Antibody Fv variants against a DjlA N-terminal domain protein

The target is a Myxococcota protein containing a co-chaperone DjlA N-terminal domain, and the sequence here may be just one domain of it.

Target: MADSQFLTVIRIWAAMAWADGVLAEAEASALRRLISGAQLDEAEAEKARSFLESRTELGDDGLAEMSPDAKQGIYKAACRMAALDREVAQSERTMLVKLRDALGLSLDSAREIEAGVPGVTVS

Starting Fv: VH: QVQLVQSGAEVKKPGSSVKVSCKASGYILDFIFIHWVRQAPGQGLEWMGEILPVVHITDYNQRFKGRVTITADESTSTAYMELSSLRSEDTAVYYCARLIPSEVYEDSIWGQGTLVTVSS VL: DIVMTQTPLSLSVTPGQPASISCRSSQSLLASDGNNRLHWYLQKPGQSPQLLIYEASNRASGVPDRFSGSGSGTDFTLKISRVEAEDVGVYYCMQSYKRPLTFGQGTKLEIK

Predicted complex (target, then binder):
């Protein structure tokens, strides 16, 4: 069975949080809050919890099926995740560029989103 | 002190659409799911769907076969449920809710309900 | 869809007496974390539903201790140790194990 859009979003945000190979506690806490609040089907909840245990790859599974609004929201939330501990690491900036491209966002749309999130600067 | 405040009762004709609003006060909608549940007169509760507002991602009960659309406006902290192609059996009270407590918030919060009456 | 079956559908109780409501699911609601994805709500006359018990046995904030929940897997019970007049209404179980979220058909509690 294909993963739900909720699980896909959680995977993308986990990949962002693991971008430098280390899951900071601020990012882990944010992921736990999201997973808990999502009320996922149990099979998906188990998958989501595993994202806290080891490095998660970004991948492009499920992205093409998302609406334009969802793609913009995913990028916005990824920016907020990257800025949680007040500094955006270079590995997170690199991952945000990969995500922007994978979502097919125009540079104007991406820049508008970035401007709305304090502390985000992507090259 | 979190509240969900819904729009007022509506009377609709068959074949039309209704859009019910649900304004959240006392918190930001980021990372919070909003559910929609309806109750026909004298009947039980029926889950319609949910939204994660920050990403505008939804999941719907397939019984409604694409007649339901759930949206949100993050800037106004308001979620919306639109039900199209209305039938008399869609007469119900419609609730928005945060159904289940979580680690982040310990309360279940329901809106006051919106009566939608479909009659010719 | 997970079917939730409540018994009885109607219950008439003398004030001060206990009440017990059963909820059965068509499949196990026990999650891998050891918690059951089963919840109880009360809808008092003219009001929105309110949460009583979450994850089978945890009382929600502000719920009196005369309410208790028990059970696991497919069989769950809500007990009221001493029914009071304010307990009248319709009781629903609901599962969050799998979408779509589904409710039992309800149990109406009345005072004799």
């Amino acid at each position: 069975m294909a993963d739900s859009q909720f699980l896909t979003v959680i995977r993308i945000w986990a990949a962002m949080a693991w971008a430098d190979g280390v899951l900071a506690e601020a990012e882990a806490s944010a992921l736990r809050r999201l997973i808990s609040g999502a009320q996922l089907d149990e099979a998906e909840a188990e998958k989501a919890r595993s994202f806290l245990e080891s490095r998660t790859e970004l991948g492009d599974d499920g992205l093409a099926e998302m609406s334009p609004d969802a793609k913009q929201g995913i990028y916005k939330a990824a920016c907020r995740m990257a800025a949680l501990d007040r500094e955006v690491a270079q590995s997170e900036r690199t991952m945000l560029v990969k995500l922007r491209d994978a979502l097919g966002l125009s540079l104007d749309s991406a820049r508008e989103i970035e401007a709305g999130v304090p502390g985000v600067t992507v090259s | 002190q979190v509240q969900l405040v819904q729009s007022g009762a509506e009377v609709k004709k068959p074949g039309s659409s209704v859009k019910v609003s649900c304004k959240a006060s006392g918190y930001i909608l980021d990372f919070i799911f909003i559910h929609w549940v309806r109750q026909a007169p004298g009947q039980g509760l029926e889950w319609m769907g949910e939204i994660l507002p920050v990403v505008h991602i939804t999941d719907y009960n397939q019984r409604f076969k694409g007649r339901v659309t759930i949206t949100a406006d993050e800037s106004t902290s308001t979620a919306y449920m639109e039900l199209s192609s209305l039938r008399s059996e869609d007469t119900a009270v419609y609730y928005c809710a945060r159904l289940i407590p979580s680690e982040v918030y310990e309360d279940s919060i329901w809106g006051q309900g919106t009566l939608v009456t479909v009659s010719s | 869809d997970i079917v939730m079956t409540q018994t009885p559908l109607s219950l008439s109780v003398t004030p001060g007496q206990p009440a017990s409501i059963s909820c059965r699911s068509s499949q196990s609601l026990l999650a891998s974390d050891g918690n059951n994805r089963l919840h109880w709500y009360l809808q008092k006359p003219g009001q929105s539903p309110q949460l009583l018990i979450y994850e089978a046995s945890n009382r929600a904030s502000g719920v009196p201790d005369r309410f208790s929940g028990s059970g696991s897997g497919t069989d769950f019970t809500l007990k009221i140790s001493r029914v009071e007049a304010e307990d009248v209404g319709v009781y629903y179980c609901m599962q969050s194990y799998k979408r779509p979220l589904t409710f039992g058909q309800g149990t109406k509690l009345e005072i004799k």

The site is mostly helical. It includes a hydrophobic patch around F6, W13 and L34, the basic residues R32, R33, K76 and R80, and a loop from Q39 to D41 leading into E42. Binder residues are always marked heavy or light, and unmarked residues are the target's. Numbering runs sequentially along each chain.

The structures below are computed rather than measured, as is every gain, loss or lack of change. Each trial starts from, and is compared with, the best design so far, called the working design.

Trial 1. Heavy V54F enlarges a CDR-H2 valine that only grazes W13, G73 and R80. The replacement is predicted to impair binding. The ring does rest against A77 and R80, but light A31 and light R37 lose their contacts with E42, so accommodating it may shift the whole Fv.

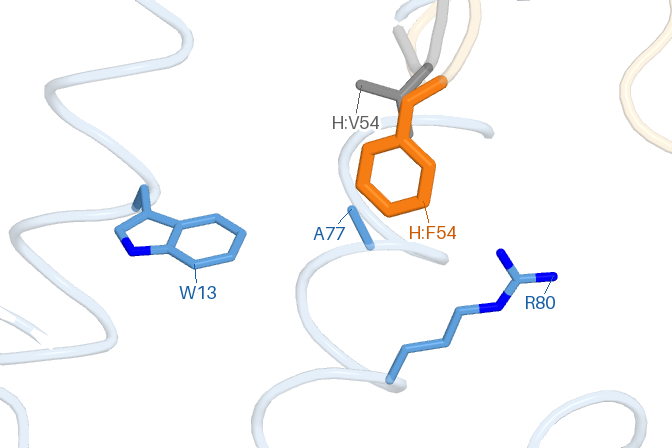
Heavy V54F beside W13, A77 and R80, with the old side chain gray, the new one orange and target residues blue. Here and below, any dashes link polar atoms that lie close in one sampled model; the description keeps to bonds found in a majority of the models.

Trial 2. Heavy V55I adds one carbon to a side chain nestled among V9, W13, G73 and I74. Binding is predicted to be severely impaired. The variant cannot be placed reliably on the target, so its contacts are unknown, though a pocket with no spare room would explain the result.

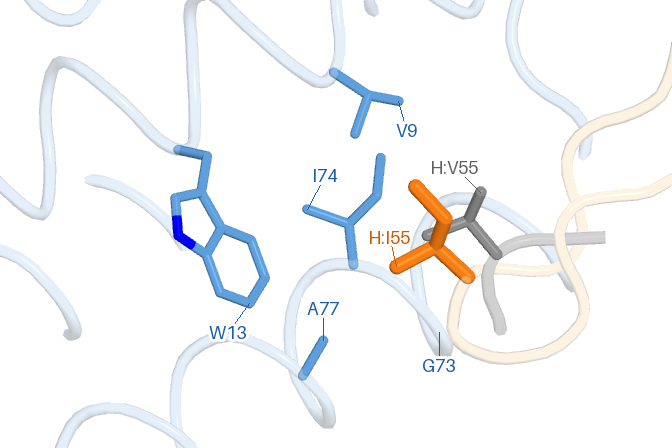
Heavy V55I with target V9, W13, G73, I74 and A77.

Trial 3. Heavy F33N + heavy E103A replaces a ring lying against F6, G37 and A38, and a glutamate whose backbone hydrogen-bonds to S36. The pair is predicted to impair binding. Heavy A103 keeps that bond, while heavy N33 bonds to the A38 backbone but leaves F6 and G37. Lost aromatic packing is a plausible cause, although neither replacement is tested alone.

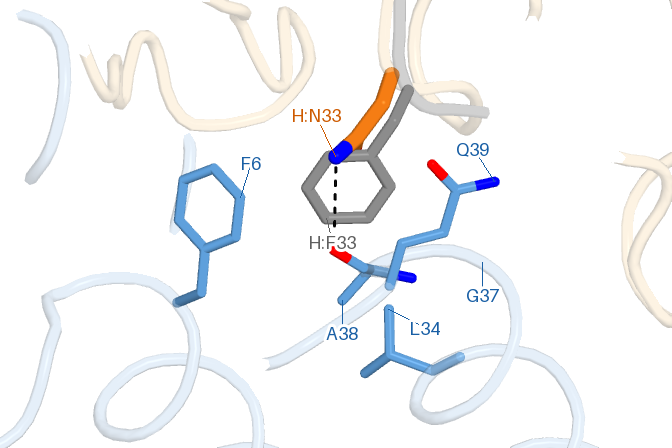
Heavy F33N with target F6, L34, G37, A38 and Q39.

Trial 4. Heavy V104E puts an acid in place of a CDR-H3 valine that leans on R33. This is predicted to improve binding, and it enters the working design. The glutamate only brushes S29 and R33, while heavy V54 now settles against W13. General attraction to the R32 and R33 patch may help, but the glutamate's direct contacts do not explain the gain.

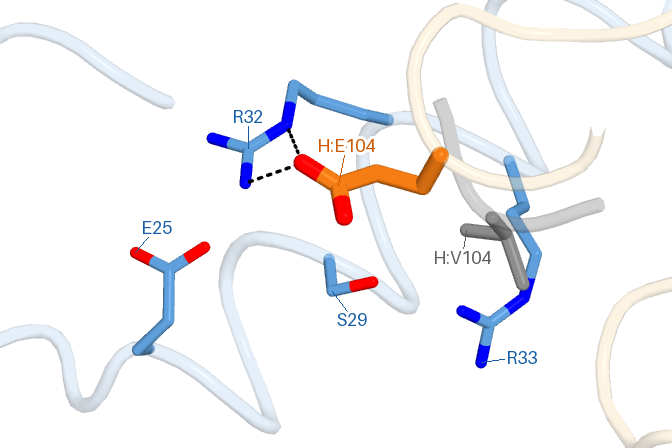
Heavy V104E near E25, S29, R32 and R33, with the old binder laid onto the new pose.

Trial 5. Heavy I57N + heavy I100T + light Y97R + light R99L alters both chains. Heavy I57 touches Q5, F6, M66 and A70, and heavy I100 touches Q39. Light Y97 pairs backbones with E42, and light R99 forms salt bridges with D41 and E44. The set is predicted to impair binding greatly, and no dependable pose emerges. Giving up hydrophobic packing and charge pairing together may be too much, but the blame cannot be divided.

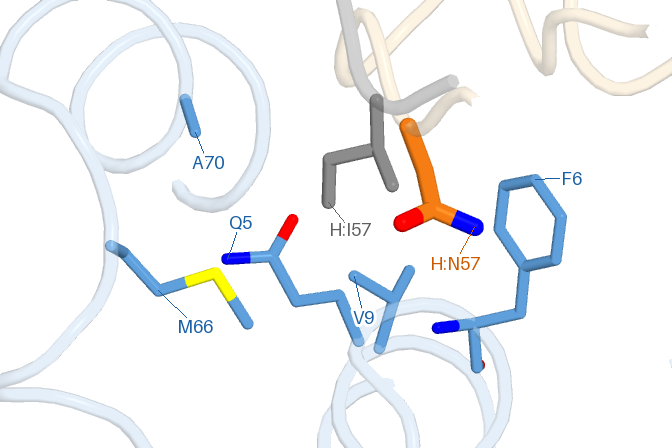
Heavy I57N near Q5, F6, V9, M66 and A70, with the variant laid onto the earlier design's pose.

Trial 6. Heavy I32D + heavy Y105F changes two residues that make no consistent target contact. Predicted binding improves, and both are carried forward. Heavy D32 forms a salt bridge with R33, whereas heavy F105 still has no steady partner. The new charge pair is the likelier contributor, apparently outweighing a lost bridge from heavy E103 to R32, but it is not isolated.

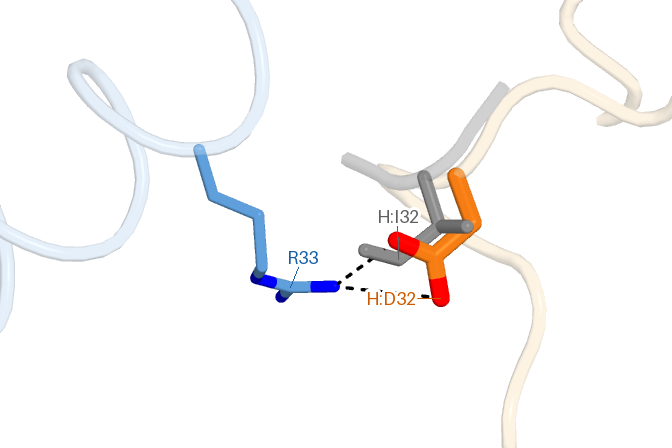
Heavy I32D with target R33.

Trial 7. Heavy F31D swaps a ring packed against W13 and M81 for an acid. It is predicted to impair binding sharply. The aspartate hardly reaches R33, and heavy D32 loses its bridge to that arginine. A small, charged group probably cannot cover the nonpolar surface the ring did, even with a basic residue close by.

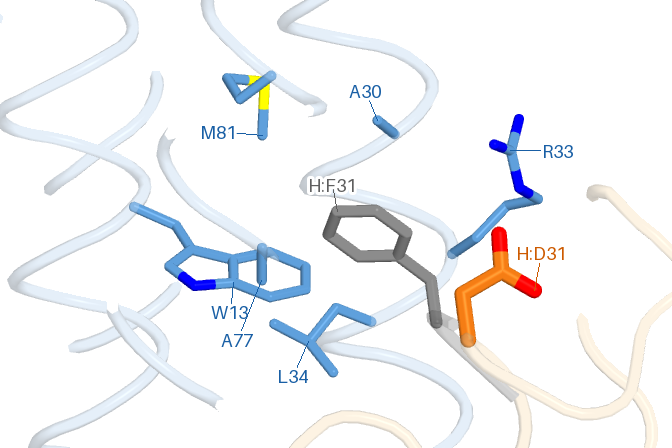
Heavy F31D with target W13, A30, R33, L34, A77 and M81.

Trial 8. Heavy V55S puts a small polar residue where valine meets W13, G73 and I74. The prediction is impaired binding. Serine only skims D69, A70, G73 and I74, and framework heavy E74 loses its salt bridge to K76. Together with trial 2, this suggests a pocket that needs a nonpolar side chain of about valine's size.

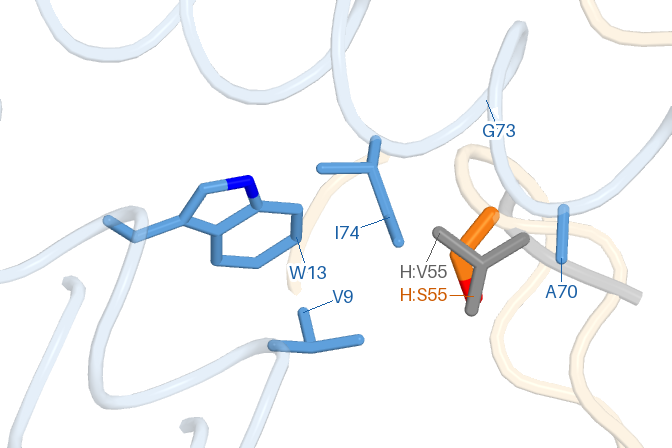
Heavy V55S with target V9, W13, A70, G73 and I74.

Trial 9. Heavy I100L + light S32F + light R99K + light L101F centres on the target loop. Heavy I100 touches G37, light S32 hydrogen-bonds to E42 and R49, light R99 contacts F6, Q39 and the A38 backbone, and light L101 touches Q39. The combination is predicted to impair binding. Heavy L100 meets Q39 and light F32 lies against E42 and A45, but light K99 and light F101 make only faint contact. The lost hydrogen bonds may account for the decline.

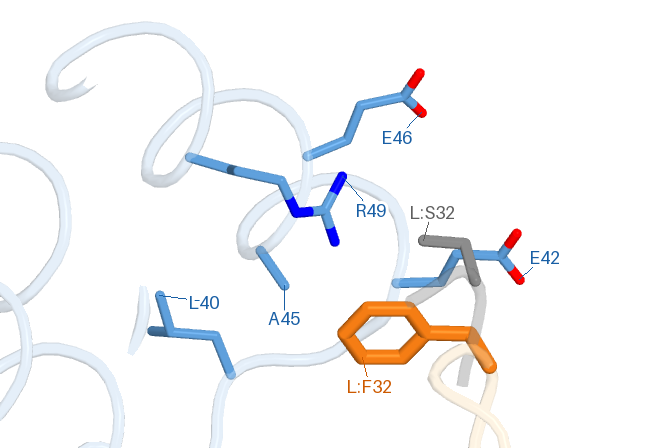
Light S32F with target L40, E42, A45, E46 and R49.

Trial 10. Heavy F33W + heavy L52M changes two residues that share F6 and L34, with the ring also covering G37 and A38. A large impairment of binding is predicted. Heavy W33 bonds to the G37 backbone but leaves L34, and heavy M52 trades F6 for W13. Polar links to R33, Q39 and S29 disappear elsewhere, so the bulkier pair may push neighbouring residues out of register.

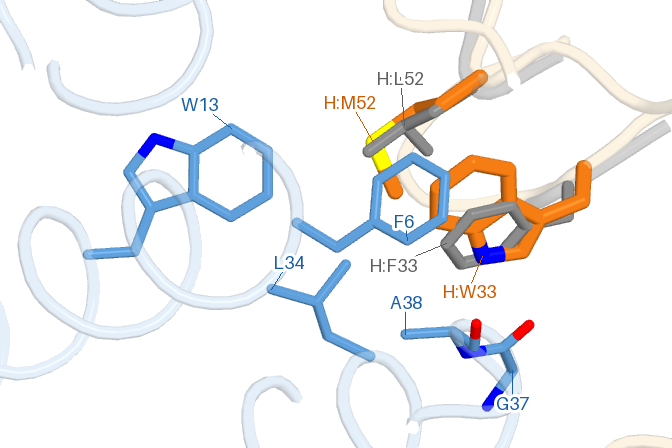
Heavy F33W + heavy L52M with target F6, W13, L34, G37 and A38.

Trial 11. Heavy V55S + heavy E104P replaces the valine on W13, G73 and I74, along with a glutamate that by now hydrogen-bonds to S29 and bridges to R32. This is predicted to impair binding. Serine again sits loosely, and proline makes no lasting contact. Since the serine is unfavorable alone, the proline's share is unclear.

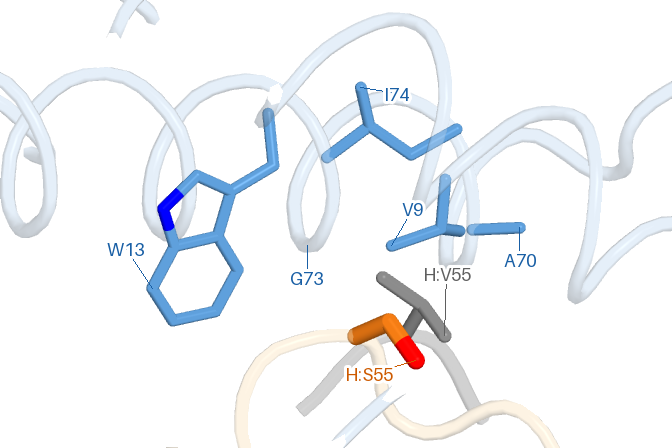
Heavy V55S among target V9, W13, A70, G73 and I74.

Trial 12. Heavy D32W + heavy F33I + heavy I57H + light L101Y replaces, in order, the partner of R33, the ring over F6 and L34, a contact with Q5, F6 and M66, and a contact with Q39. Together they are predicted to impair binding severely. Heavy W32 finds no steady partner, heavy I33 loses L34, heavy H57 loses M66, and light Y101 scarcely meets Q39. The missing salt bridge and thinner packing probably both matter.

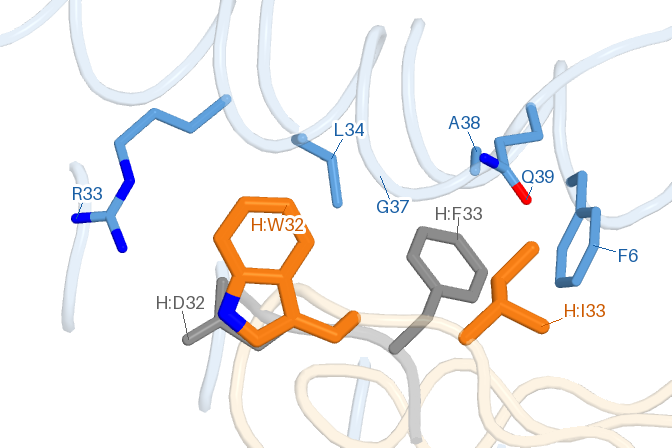
Heavy F33I + heavy D32W with target F6, R33, L34, G37, A38 and Q39.

Trial 13. Heavy F33P + heavy L52V + light A31R + light S96T shrinks two heavy residues on F6 and L34, and enlarges light residues that graze E42 and Q39, respectively. Predicted binding is strongly impaired. Light R31 gains a salt bridge with E42 and light T96 rests on Q39, but heavy P33 keeps only G37 and heavy V52 only F6. Heavy D30 also loses its bridge to R80. The added light-chain contacts seemingly cannot make up for a poorly filled hydrophobic centre.

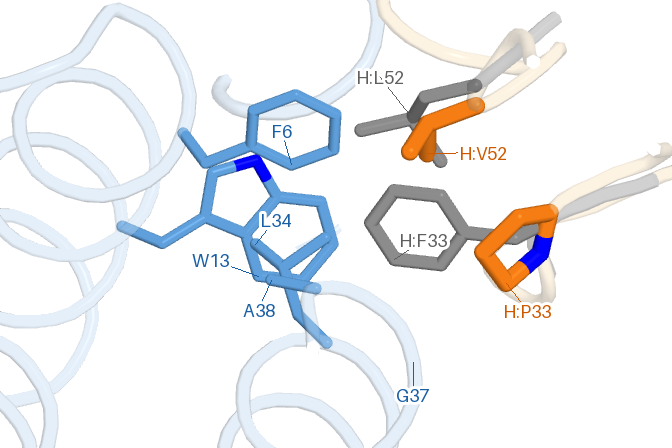
Heavy F33P + heavy L52V with target F6, W13, L34, G37 and A38.

Trial 14. Heavy I57L + heavy D59L changes an isoleucine on Q5, F6 and M66 and an aspartate at the edge of F6. Binding is predicted to stay about the same, so the working design stands. Heavy L57 retains Q5 and F6, and heavy L59 reaches Q39 as heavy E50 and light L101 lose contacts there. Gains and losses may simply cancel.

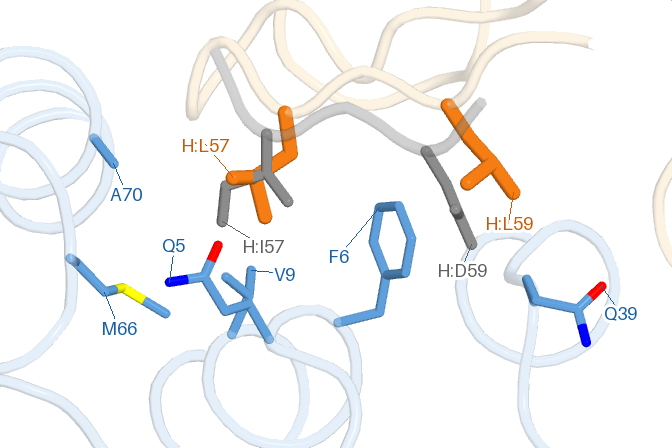
Heavy I57L + heavy D59L with target Q5, F6, V9, Q39, M66 and A70.

Trial 15. Light L101Q places an amide where leucine touches Q39. Predicted binding is essentially unchanged, and the variant is not adopted. The glutamine hydrogen-bonds to Q39 while heavy E50 stops doing so, which looks like an even exchange of partners.

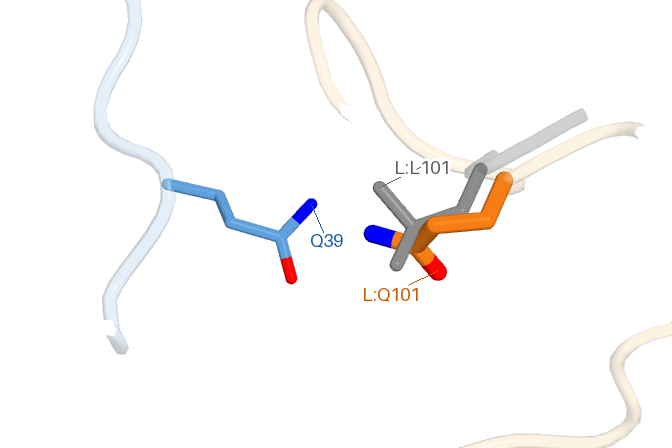
Light L101Q with target Q39.

Trial 16. Light S32F, now alone, replaces the serine that hydrogen-bonds to E42 and R49 and touches E46. It is predicted to impair binding. The ring lies against all three but makes none of those bonds. As trial 9 also suggests, this charged surface seems to suit a small polar group better than a hydrophobic ring.

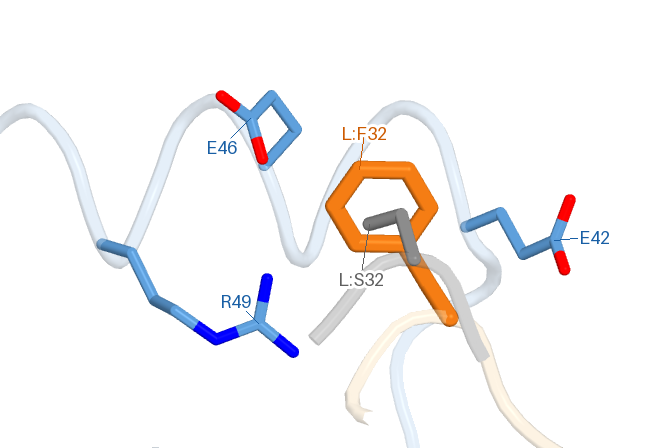
Light S32F with target E42, E46 and R49.

Trial 17. Heavy Y27D + heavy F33Y + heavy P101F + light L101Q spans three CDRs. Heavy Y27 grazes R33, heavy F33 covers F6, L34, G37 and A38, heavy P101 has no regular contact, and light L101 touches Q39. The set is predicted to improve binding and becomes the working design. Heavy Y33 keeps all the ring's packing and adds a hydrogen bond to the L34 backbone, while heavy F101 packs against Q39. Heavy D27 and light Q101 make little or no contact. The two aromatics are therefore plausible contributors, though neither is tested separately.

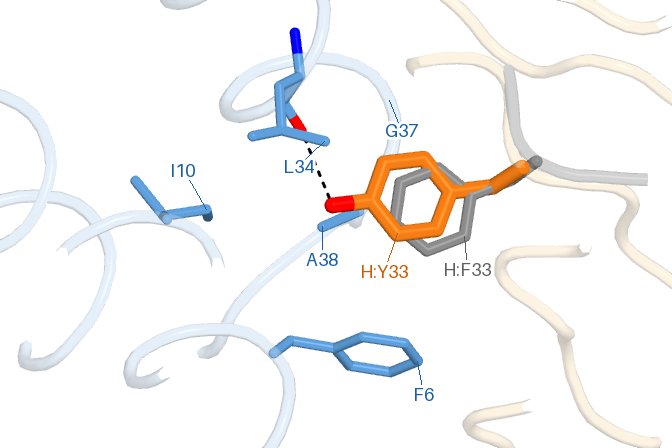
Heavy F33Y with target F6, I10, L34, G37 and A38.

The best design overall is that of trial 17, which is predicted to bind far better than the start. It carries heavy Y27D + I32D + F33Y + P101F + V104E + Y105F and light L101Q.

Final Fv: VH: QVQLVQSGAEVKKPGSSVKVSCKASGDILDFDYIHWVRQAPGQGLEWMGEILPVVHITDYNQRFKGRVTITADESTSTAYMELSSLRSEDTAVYYCARLIFSEEFEDSIWGQGTLVTVSS VL: DIVMTQTPLSLSVTPGQPASISCRSSQSLLASDGNNRLHWYLQKPGQSPQLLIYEASNRASGVPDRFSGSGSGTDFTLKISRVEAEDVGVYYCMQSYKRPQTFGQGTKLEIK

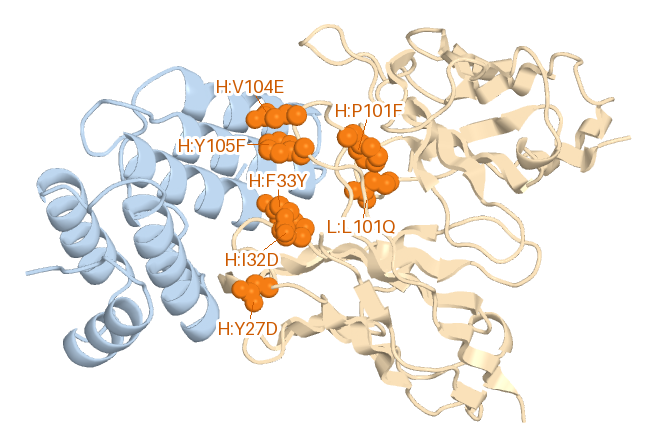
The whole final complex, with the target pale blue, the binder pale orange and side chains that differ from the start as orange spheres.

Against this target, the predictions favor closely fitted hydrophobic cover over F6, W13 and L34. That means phenylalanine at heavy 31, tyrosine or phenylalanine at heavy 33, leucine at heavy 52 and valine at heavy 55, with isoleucine or leucine at heavy 57. The evidence is cleanest for heavy 31 and heavy 55, as the others change only in combinations.

Around that centre, they favor acids facing the target's basic residues: heavy D32 at R33 and heavy E104 at R32, alongside the untested heavy D30 at R80 and heavy E74 at K76. Along the stretch from A38 to E42, the best model uses heavy F101 for packing, and light Y97 and light R99 for hydrogen bonds to the target backbone. Light 32 does better as serine than as phenylalanine, while light 101 accepts leucine or glutamine. The predictions argue against a large ring at heavy 54, resizing heavy 55, trading the central aromatics for small or polar residues, and counting on extra contacts at the rim to repay lost packing in the middle.